# Tuning a nanobody against a MerR regulator

The target was a DNA-binding transcriptional regulator of the MerR family from Syntrophobacteraceae, possibly a single domain of it. Its binding site combined an aromatic loop with a neighbouring loop, a strand and parts of helices.

Target sequence: MVEKRFCIVRRSTFYGSHFWGLTLAELASLCGVHPDLIIRFVHLGLLDPLEERDGVPSLFAPSSVDRVHKIVRLRRDLGINYVGIGVVLDLMHRIETLESRLRELERAMIGCRTERP

Starting nanobody: EVQLVESGGGLVQPGGSLTLSCAASGFTVSNNNTAWYRQAPGKKRELVAGINPDGSTQYADSVKGRFTISRDNAKNSVYLQMNSLRAEDTAVYYCAALAEDRDRGREKYYWGQGTLVTVSS

Predicted starting complex, target first:
């Protein structure tokens, strides 16, 4: 019992009515960032809270941990501002969607190709 | 698209039992967080029970030992077994899931229409 697995440390925290949600403080702690940065990401449209209370983000999806890490990594690795990071993330999502549709069309075209030899 | 359809609600006597079912489509219950919430008249919607993709569960303190959440991956369905029902369990029960929004690629809550459970003698 010398060390805990990272999976255990990263396990979602469950608190009464917040089954799969993370508070602002919990998300910031898990990501190793100040809560003000999380709030900044919300204001910039990079991160969507699941709930707001009096206009303040109150609850975030557990996947927000990975999204925050991605934003920080892109900022560090690309050196672009957060607005640009938002565009990059949207474009990456669009590419993934288009690639999925392309694979569907390619399967349909392969089926039709057997009629053309 | 994500859809959740609840069934199994009804009138039951105190101390009785009831099983709620939630049929899911547009996502798999094995890969997504799903939960049961309830809302009594004049009260906030509250978590009753939840199940994570890894099978781990959480329960509200008020229902621990009485309610059991489970799922059937083959039927893509989630269930809530409610035992030892009390008057304070009277509420509309909602199936909920945290699943990816196709348009934005970000997770959000999806909710069923709800099923009424009334515990009364």
């Amino acid at each position: 019992m010398v060390e805990k697995r990272f999976c255990i440390v990263r396990r979602s925290t469950f608190y009464g009515s917040h089954f799969w949600g993370l508070t602002l403080a919990e998300l910031a702690s898990l990501c190793g960032v100040h809560p003000d940065l999380i709030i900044r990401f919300v204001h910039l449209g990079l991160l969507d809270p699941l709930e707001e209370r009096d206009g303040v983000p109150s609850l975030f999806a557990p996947s927000s941990v990975d999204r925050v890490h991605k934003i920080v990594r892109l900022r560090r690795d690309l050196g672009i501002n957060y607005v640009g990071i938002g565009v990059v993330l949207d474009l990456m999502h669009r590419i993934e969607t288009l690639e999925s549709r392309l694979r569907e069309l390619e399967r349909a075209m392969i089926g039709c190709r057997t009629e053309r030899p | 698209e994500v859809q959740l359809v609840e069934s199994g609600g009804g009138l039951v006597q105190p101390g009785g039992s009831l099983t709620l079912s939630c049929a899911a489509s547009g996502f798999t219950v094995s890969n997504n967080n799903t939960a049961w919430y309830r809302q009594a008249p004049g009260k906030k919607r509250e978590l009753v029970a939840g199940i994570n993709p890894d099978g781990s569960t959480q329960y509200a303190d008020s229902v621990k030992g009485r309610f059991t959440i489970s799922r059937d991956n083959a039927k893509n369905s989630v269930y809530l077994q409610m035992n030892s029902l009390r008057a304070e369990d009277t509420a509309v029960y909602y199936c909920a899931a945290l699943a990816e929004d196709r348009d934005r690629g970000r997770e959000k809550y999806y909710w069923g229409q709800g099923t009424l459970v009334t515990v009364s003698s």

Numbering runs sequentially along each chain and follows no antibody scheme. All structures and outcomes here were computed, so the verdicts reflect predictions rather than measured affinities.

In the starting model, the nanobody gathered around target Phe19 and Trp20, using its three binding loops (CDR1 to CDR3) and framework Tyr37. CDR3 also reached target Leu50 and Ala61 and made polar contacts with Gly45, Asp48, Ser63 and His93. Each trial edited the best design so far, called the incumbent, and was compared with it.

## Trial 1: A35I

Binder Ala35 in CDR1, whose methyl group rested against target Phe19 and Trp20, became isoleucine. The variant was a poorer predicted binder and was dropped. It could not be placed reliably on the target, but a branched side chain may have needed more room than the rings allowed.

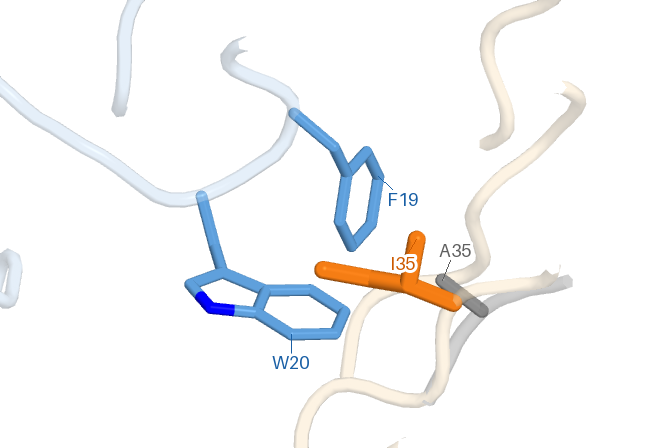
A35I is shown with the variant laid onto the earlier pose, the old side chain in gray, the new in orange, and target Phe19 and Trp20 in blue. In every panel, a dashed line is a polar contact in that particular model; some don't hold up in repeat predictions, and the text doesn't count them.

## Trial 2: N33D

Aspartate replaced binder Asn33, another CDR1 residue lying against target Phe19 and Trp20. This edit came out behind in the prediction and was not kept. No dependable pose emerged. Since the two side chains are similar in shape, the likely cost was a negative charge beside aromatic rings.

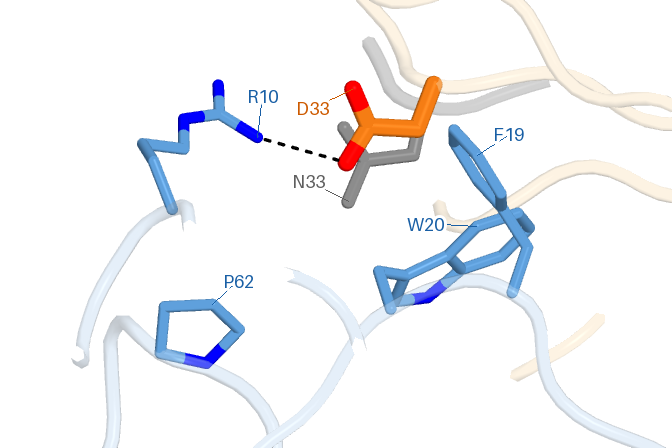
N33D is shown with target Arg10, Phe19, Trp20 and Pro62.

## Trial 3: I51E and L98I

Binder Ile51 in CDR2, which only grazed target Phe19, became glutamate, while Leu98 in CDR3, which touched target Trp20, Leu50 and Ala61, became isoleucine. The pair gave a poorer predicted binder, and the incumbent stayed. The pose was uncertain. Either the new charge or the altered branching could have disturbed packing, and the trial could not separate them.

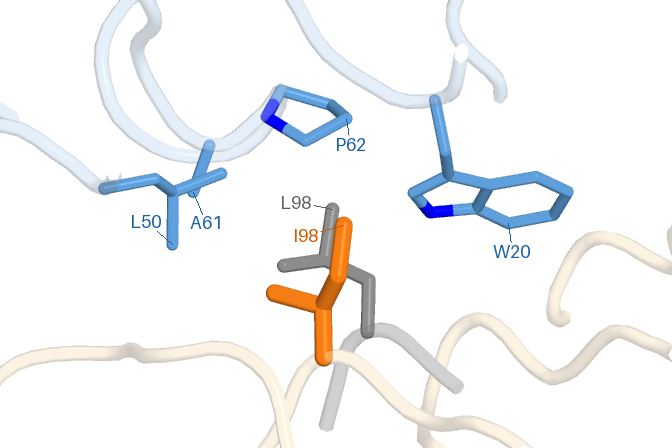
L98I is shown among target Trp20, Leu50, Ala61 and Pro62.

## Trial 4: A35D

Binder Ala35, next to target Phe19 and Trp20, was changed to aspartate. In the prediction, the variant came out far behind the incumbent. Its contacts could not be read with confidence, but burying a carboxylate against nonpolar rings would probably strip away its water with little in return.

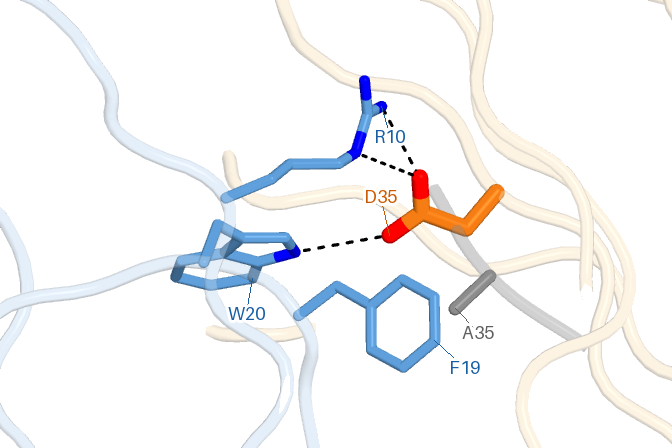
A35D appears beside target Arg10, Phe19 and Trp20.

## Trial 5: A35W

Tryptophan took the place of binder Ala35 against target Phe19 and Trp20. The result was a far poorer predicted binder, and alanine remained. No reliable arrangement was found. Aromatic rings can stack favorably when they have space, which this position apparently lacked.

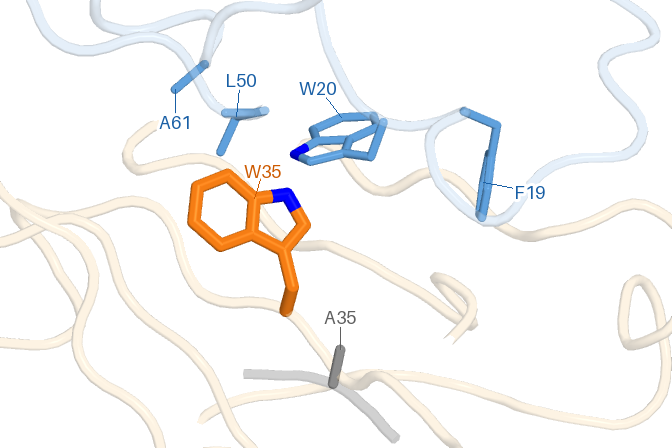
A35W is drawn with target Phe19, Trp20, Leu50 and Ala61.

## Trial 6: A35L

Leucine was substituted for binder Ala35 at its contact with target Phe19 and Trp20. It came out behind in the prediction and was discarded. The pose was again unresolved. Aliphatic, acidic and aromatic replacements had all trailed alanine, pointing to size as their shared problem.

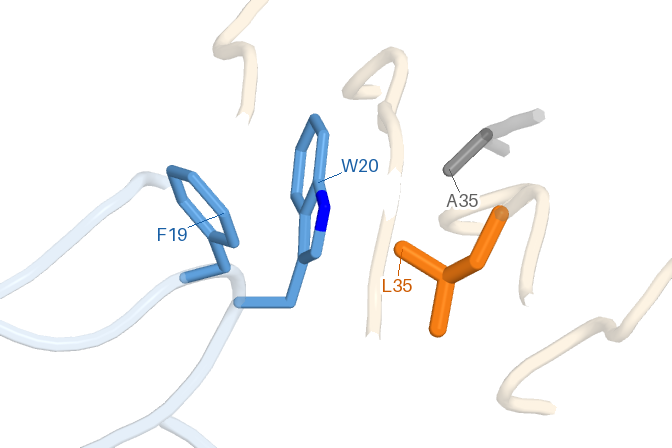
A35L appears next to target Phe19 and Trp20.

## Trial 7: N52K

Binder Asn52 in CDR2, which lay against target Phe19, became lysine. The variant was a better predicted binder and became the incumbent. Lys52 still touched Phe19, so the partner was unchanged. Its long run of methylene groups may have covered the ring better than a short amide could, while leaving the charged tip in water.

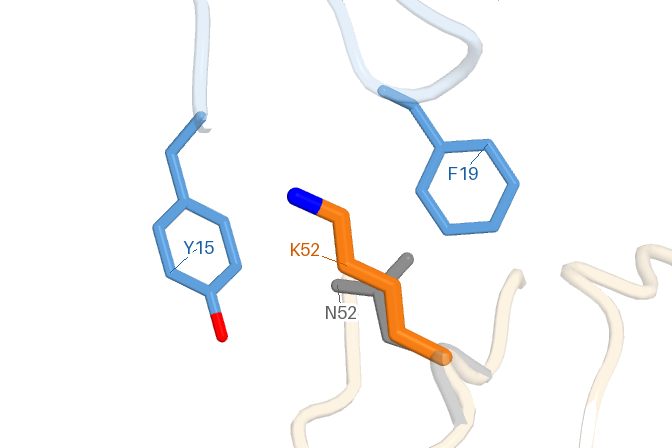
N52K is shown near target Tyr15 and Phe19, with the old binder laid onto the new pose.

## Trial 8: R106V

Valine replaced binder Arg106 in CDR3. The arginine had formed a salt bridge with target Asp48, hydrogen-bonded to the Gly45 backbone, and touched Leu46 and the similarly charged Arg67. The two designs came out about level in the prediction, so arginine stayed. Val106 kept only packing against Asp48. Relief of the repulsion from Arg67 may have offset the lost polar bonds.

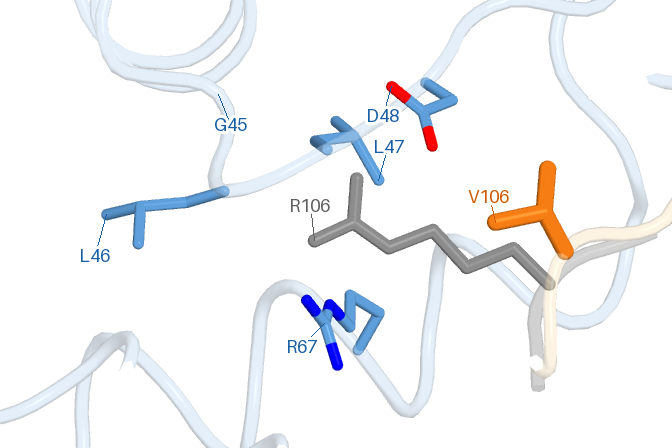
R106V is shown with target Gly45, Leu46, Leu47, Asp48 and Arg67.

## Trial 9: Y109H

Binder Tyr109 in CDR3 became histidine. The tyrosine had rested on target Trp20, Leu50 and Glu51, with a hydrogen bond to the glutamate. This made a far poorer predicted binder, which was set aside. His109 still met Trp20 and Leu50 but no longer reached Glu51. The cause could have been that loss or a more polar ring on a hydrophobic patch.

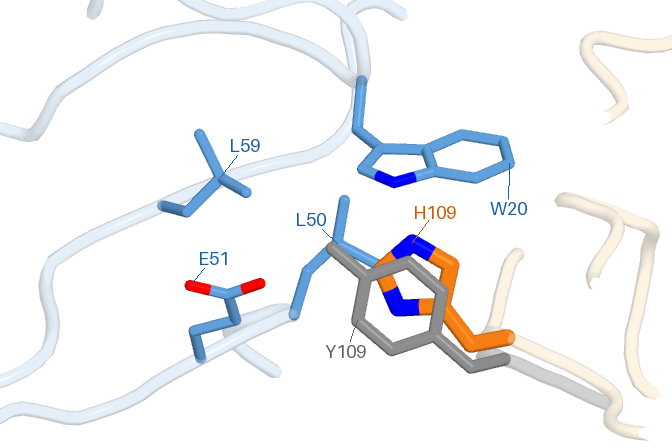
Y109H is drawn with target Trp20, Leu50, Glu51 and Leu59.

## Trial 10: Q58Y

In CDR2, binder Gln58, which leaned on target Phe19, was exchanged for tyrosine. Predicted binding was essentially unchanged, and glutamine was retained. Tyr58 only brushed Phe19, suggesting that the added ring found no useful stacking and that close contact here mattered little.

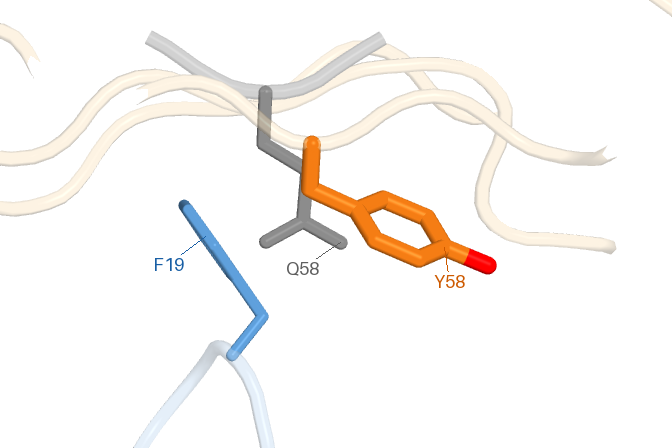
Q58Y appears beside target Phe19.

## Trial 11: I51P

Proline replaced binder Ile51, which had only marginal contact with target Phe19. The variant came out far behind in the prediction and was rejected. It had no trustworthy pose. Both variants that removed Ile51 had fallen behind, so this residue may have supported the shape of CDR2, which proline could distort by restricting the backbone and removing its amide hydrogen.

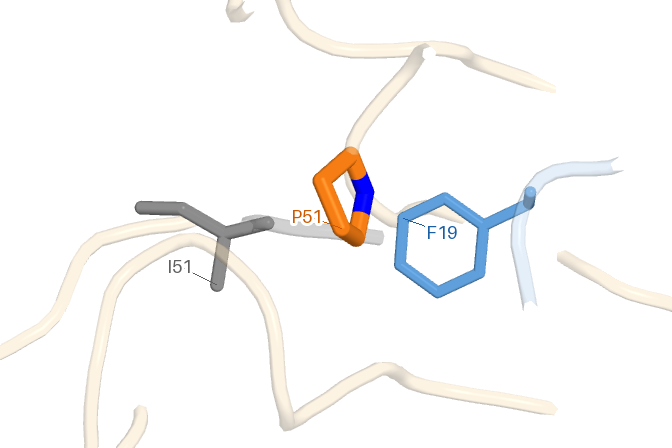
I51P is shown near target Phe19, with the variant laid onto the earlier pose.

## Trial 12: N33P

Binder Asn33 became proline. In the incumbent, the asparagine touched target Phe19 and Trp20 and hydrogen-bonded to the Phe19 backbone. The edit came out ahead in the prediction and was carried forward with N52K.

Pro33 stayed against both rings without the hydrogen bond. Elsewhere, binder Arg104 lost its salt bridge to target Asp48, and binder Arg106 its packing against target Arg67. A compact, nonpolar ring that stiffened CDR1 may have outweighed these losses, a reading that also fitted the setback with aspartate.

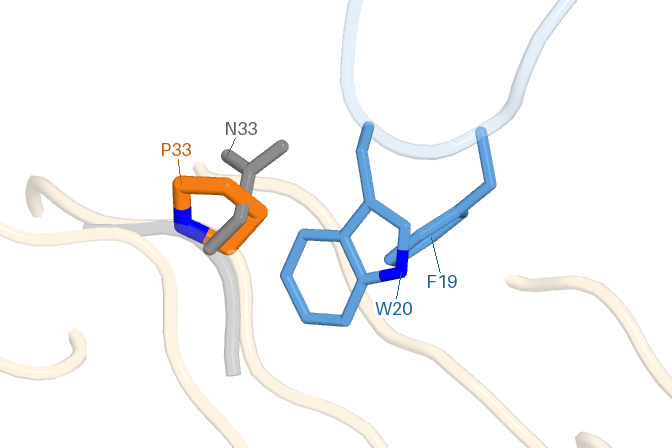
N33P is drawn with target Phe19 and Trp20.

## Trial 13: G50F

Binder Gly50 in CDR2, scarcely in contact with target Phe19, became phenylalanine. A far poorer predicted binder resulted, so glycine stayed. Phe50 touched target Phe19 and Trp20, and binder Leu47 also gained contact with Phe19, but binder Pro33 and Lys52 both lost theirs with that ring. The added bulk seemed to have displaced better packing than it supplied.

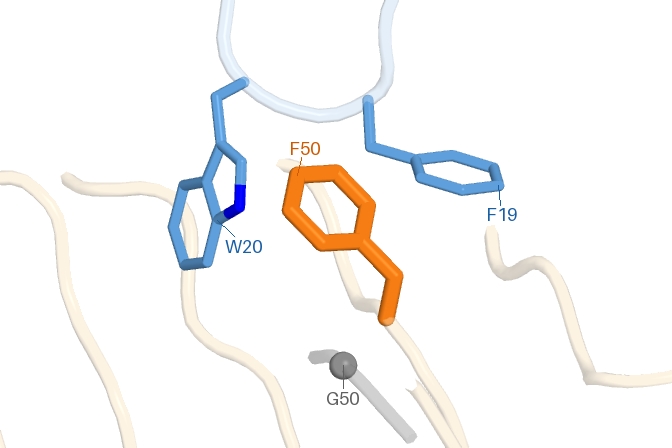
G50F appears with target Phe19 and Trp20.

## Trial 14: E107D and Y109L

Binder Glu107 in CDR3, which touched target Ala61 and hydrogen-bonded to Ser63, became aspartate. Binder Tyr109, lying against target Trp20, Leu50 and Glu51, became leucine. Together the edits made a better predicted binder, and both entered the incumbent.

Asp107 kept the glutamate's contacts, while Leu109 held Trp20 and Leu50 but gave up Glu51. Binder Arg104 regained its salt bridge to target Asp48, and binder Arg106 its packing against target Arg67. Neither edit could be credited alone. Still, the bond to Glu51 was dispensable here, which made polarity the likelier explanation for histidine's result in trial 9.

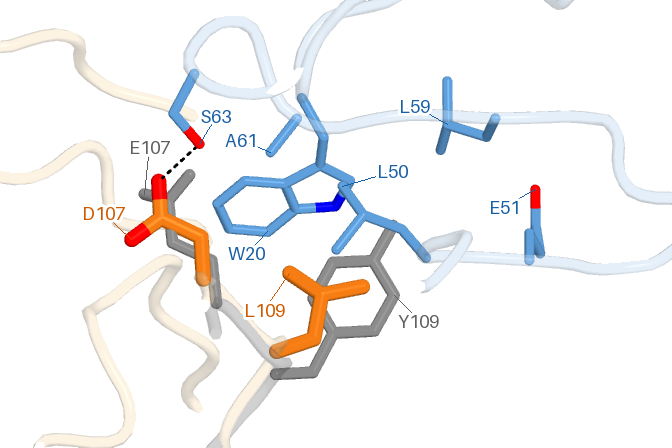
Y109L and E107D are shown with target Trp20, Leu50, Glu51, Leu59, Ala61 and Ser63.

## Trial 15: Q58L and E100G

Leucine replaced binder Gln58, which rested on target Phe19, and glycine replaced Glu100 in CDR3, which lightly touched target His93. The prediction put this pair far behind, and neither edit was kept.

Leu58 only skimmed Phe19, and Gly100 had no lasting target contact. Binder Arg102 and Gly105 lost their backbone hydrogen bonds to His93, while binder Arg104 traded its salt bridge with target Asp48 for packing against His93. Glycine may have loosened CDR3, although a cost from Q58L could not be excluded.

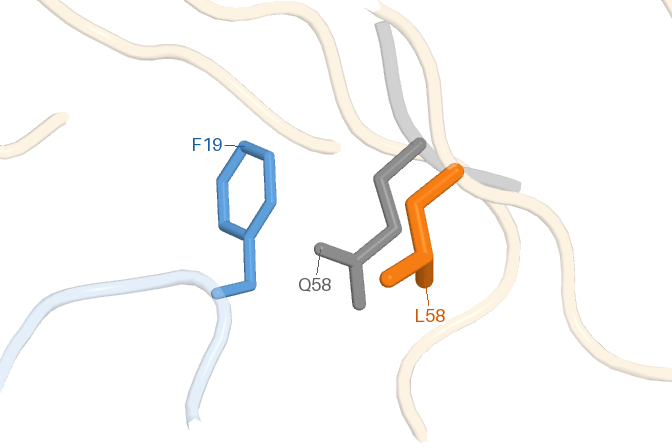
Q58L is drawn beside target Phe19.

## Trial 16: A35I

Binder Ala35, still against target Phe19 and Trp20, was changed to isoleucine in the updated incumbent. The variant was a poorer predicted binder and was dropped. This time its contacts could be read, and Ile35 touched the same rings as alanine. The contacts alone did not explain the result, though crowding would fit every replacement tried here.

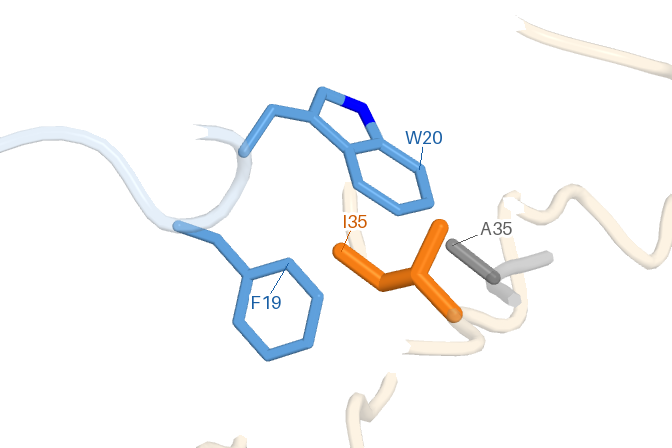
A35I is shown with target Phe19 and Trp20.

## What the target wants from a binder

The best design overall came from trial 14 and carried N33P, N52K, E107D and Y109L. It was a far better predicted binder than the start, with a confidently modelled interface.

Final nanobody: EVQLVESGGGLVQPGGSLTLSCAASGFTVSNNPTAWYRQAPGKKRELVAGIKPDGSTQYADSVKGRFTISRDNAKNSVYLQMNSLRAEDTAVYYCAALAEDRDRGRDKLYWGQGTLVTVSS

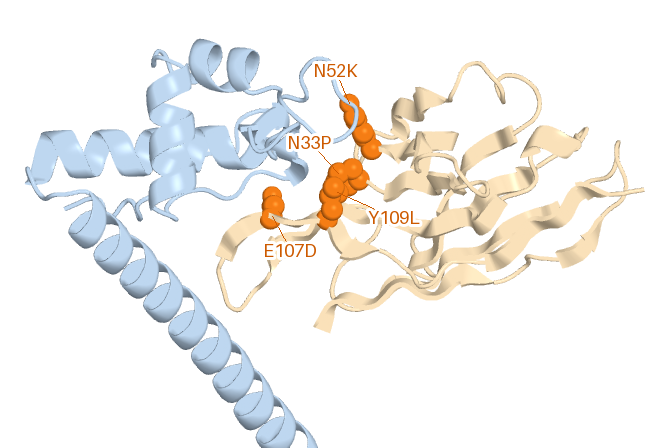
The whole final complex is shown with the target in pale blue, the binder in pale orange and the side chains that differ from the start as orange spheres.

The predictions favored a snug, largely nonpolar fit around target Phe19 and Trp20. Binder Pro33 and Ala35 touched both rings, with a compact, uncharged residue preferred at 33 and a very small one at 35. The long side chain of binder Lys52 lay against Phe19 and, like Pro33, also met target Tyr15 in the final model. Binder Tyr37, Ala96, Leu98 and Leu109 surrounded Trp20, with Tyr37 adding a hydrogen bond. Position 109 appeared to suit a hydrophobic side chain.

The favored designs also kept CDR3's polar contacts. In the best one, binder Asp107 bonded to target Ser63, binder Arg104 and Arg106 paired with target Asp48, and the backbone of binder Arg102, Asp103 and Gly105 bonded to target His93. Positions 58 and 106 showed some tolerance, accepting tyrosine and valine respectively with little predicted change.

The predictions disfavored bulk at binder positions 35 and 50, negative charge at 33 and 35, proline at 51 and histidine at 109. Glutamate at 51, leucine at 58, isoleucine at 98 and glycine at 100 also warranted caution, though each was tested only as part of a pair.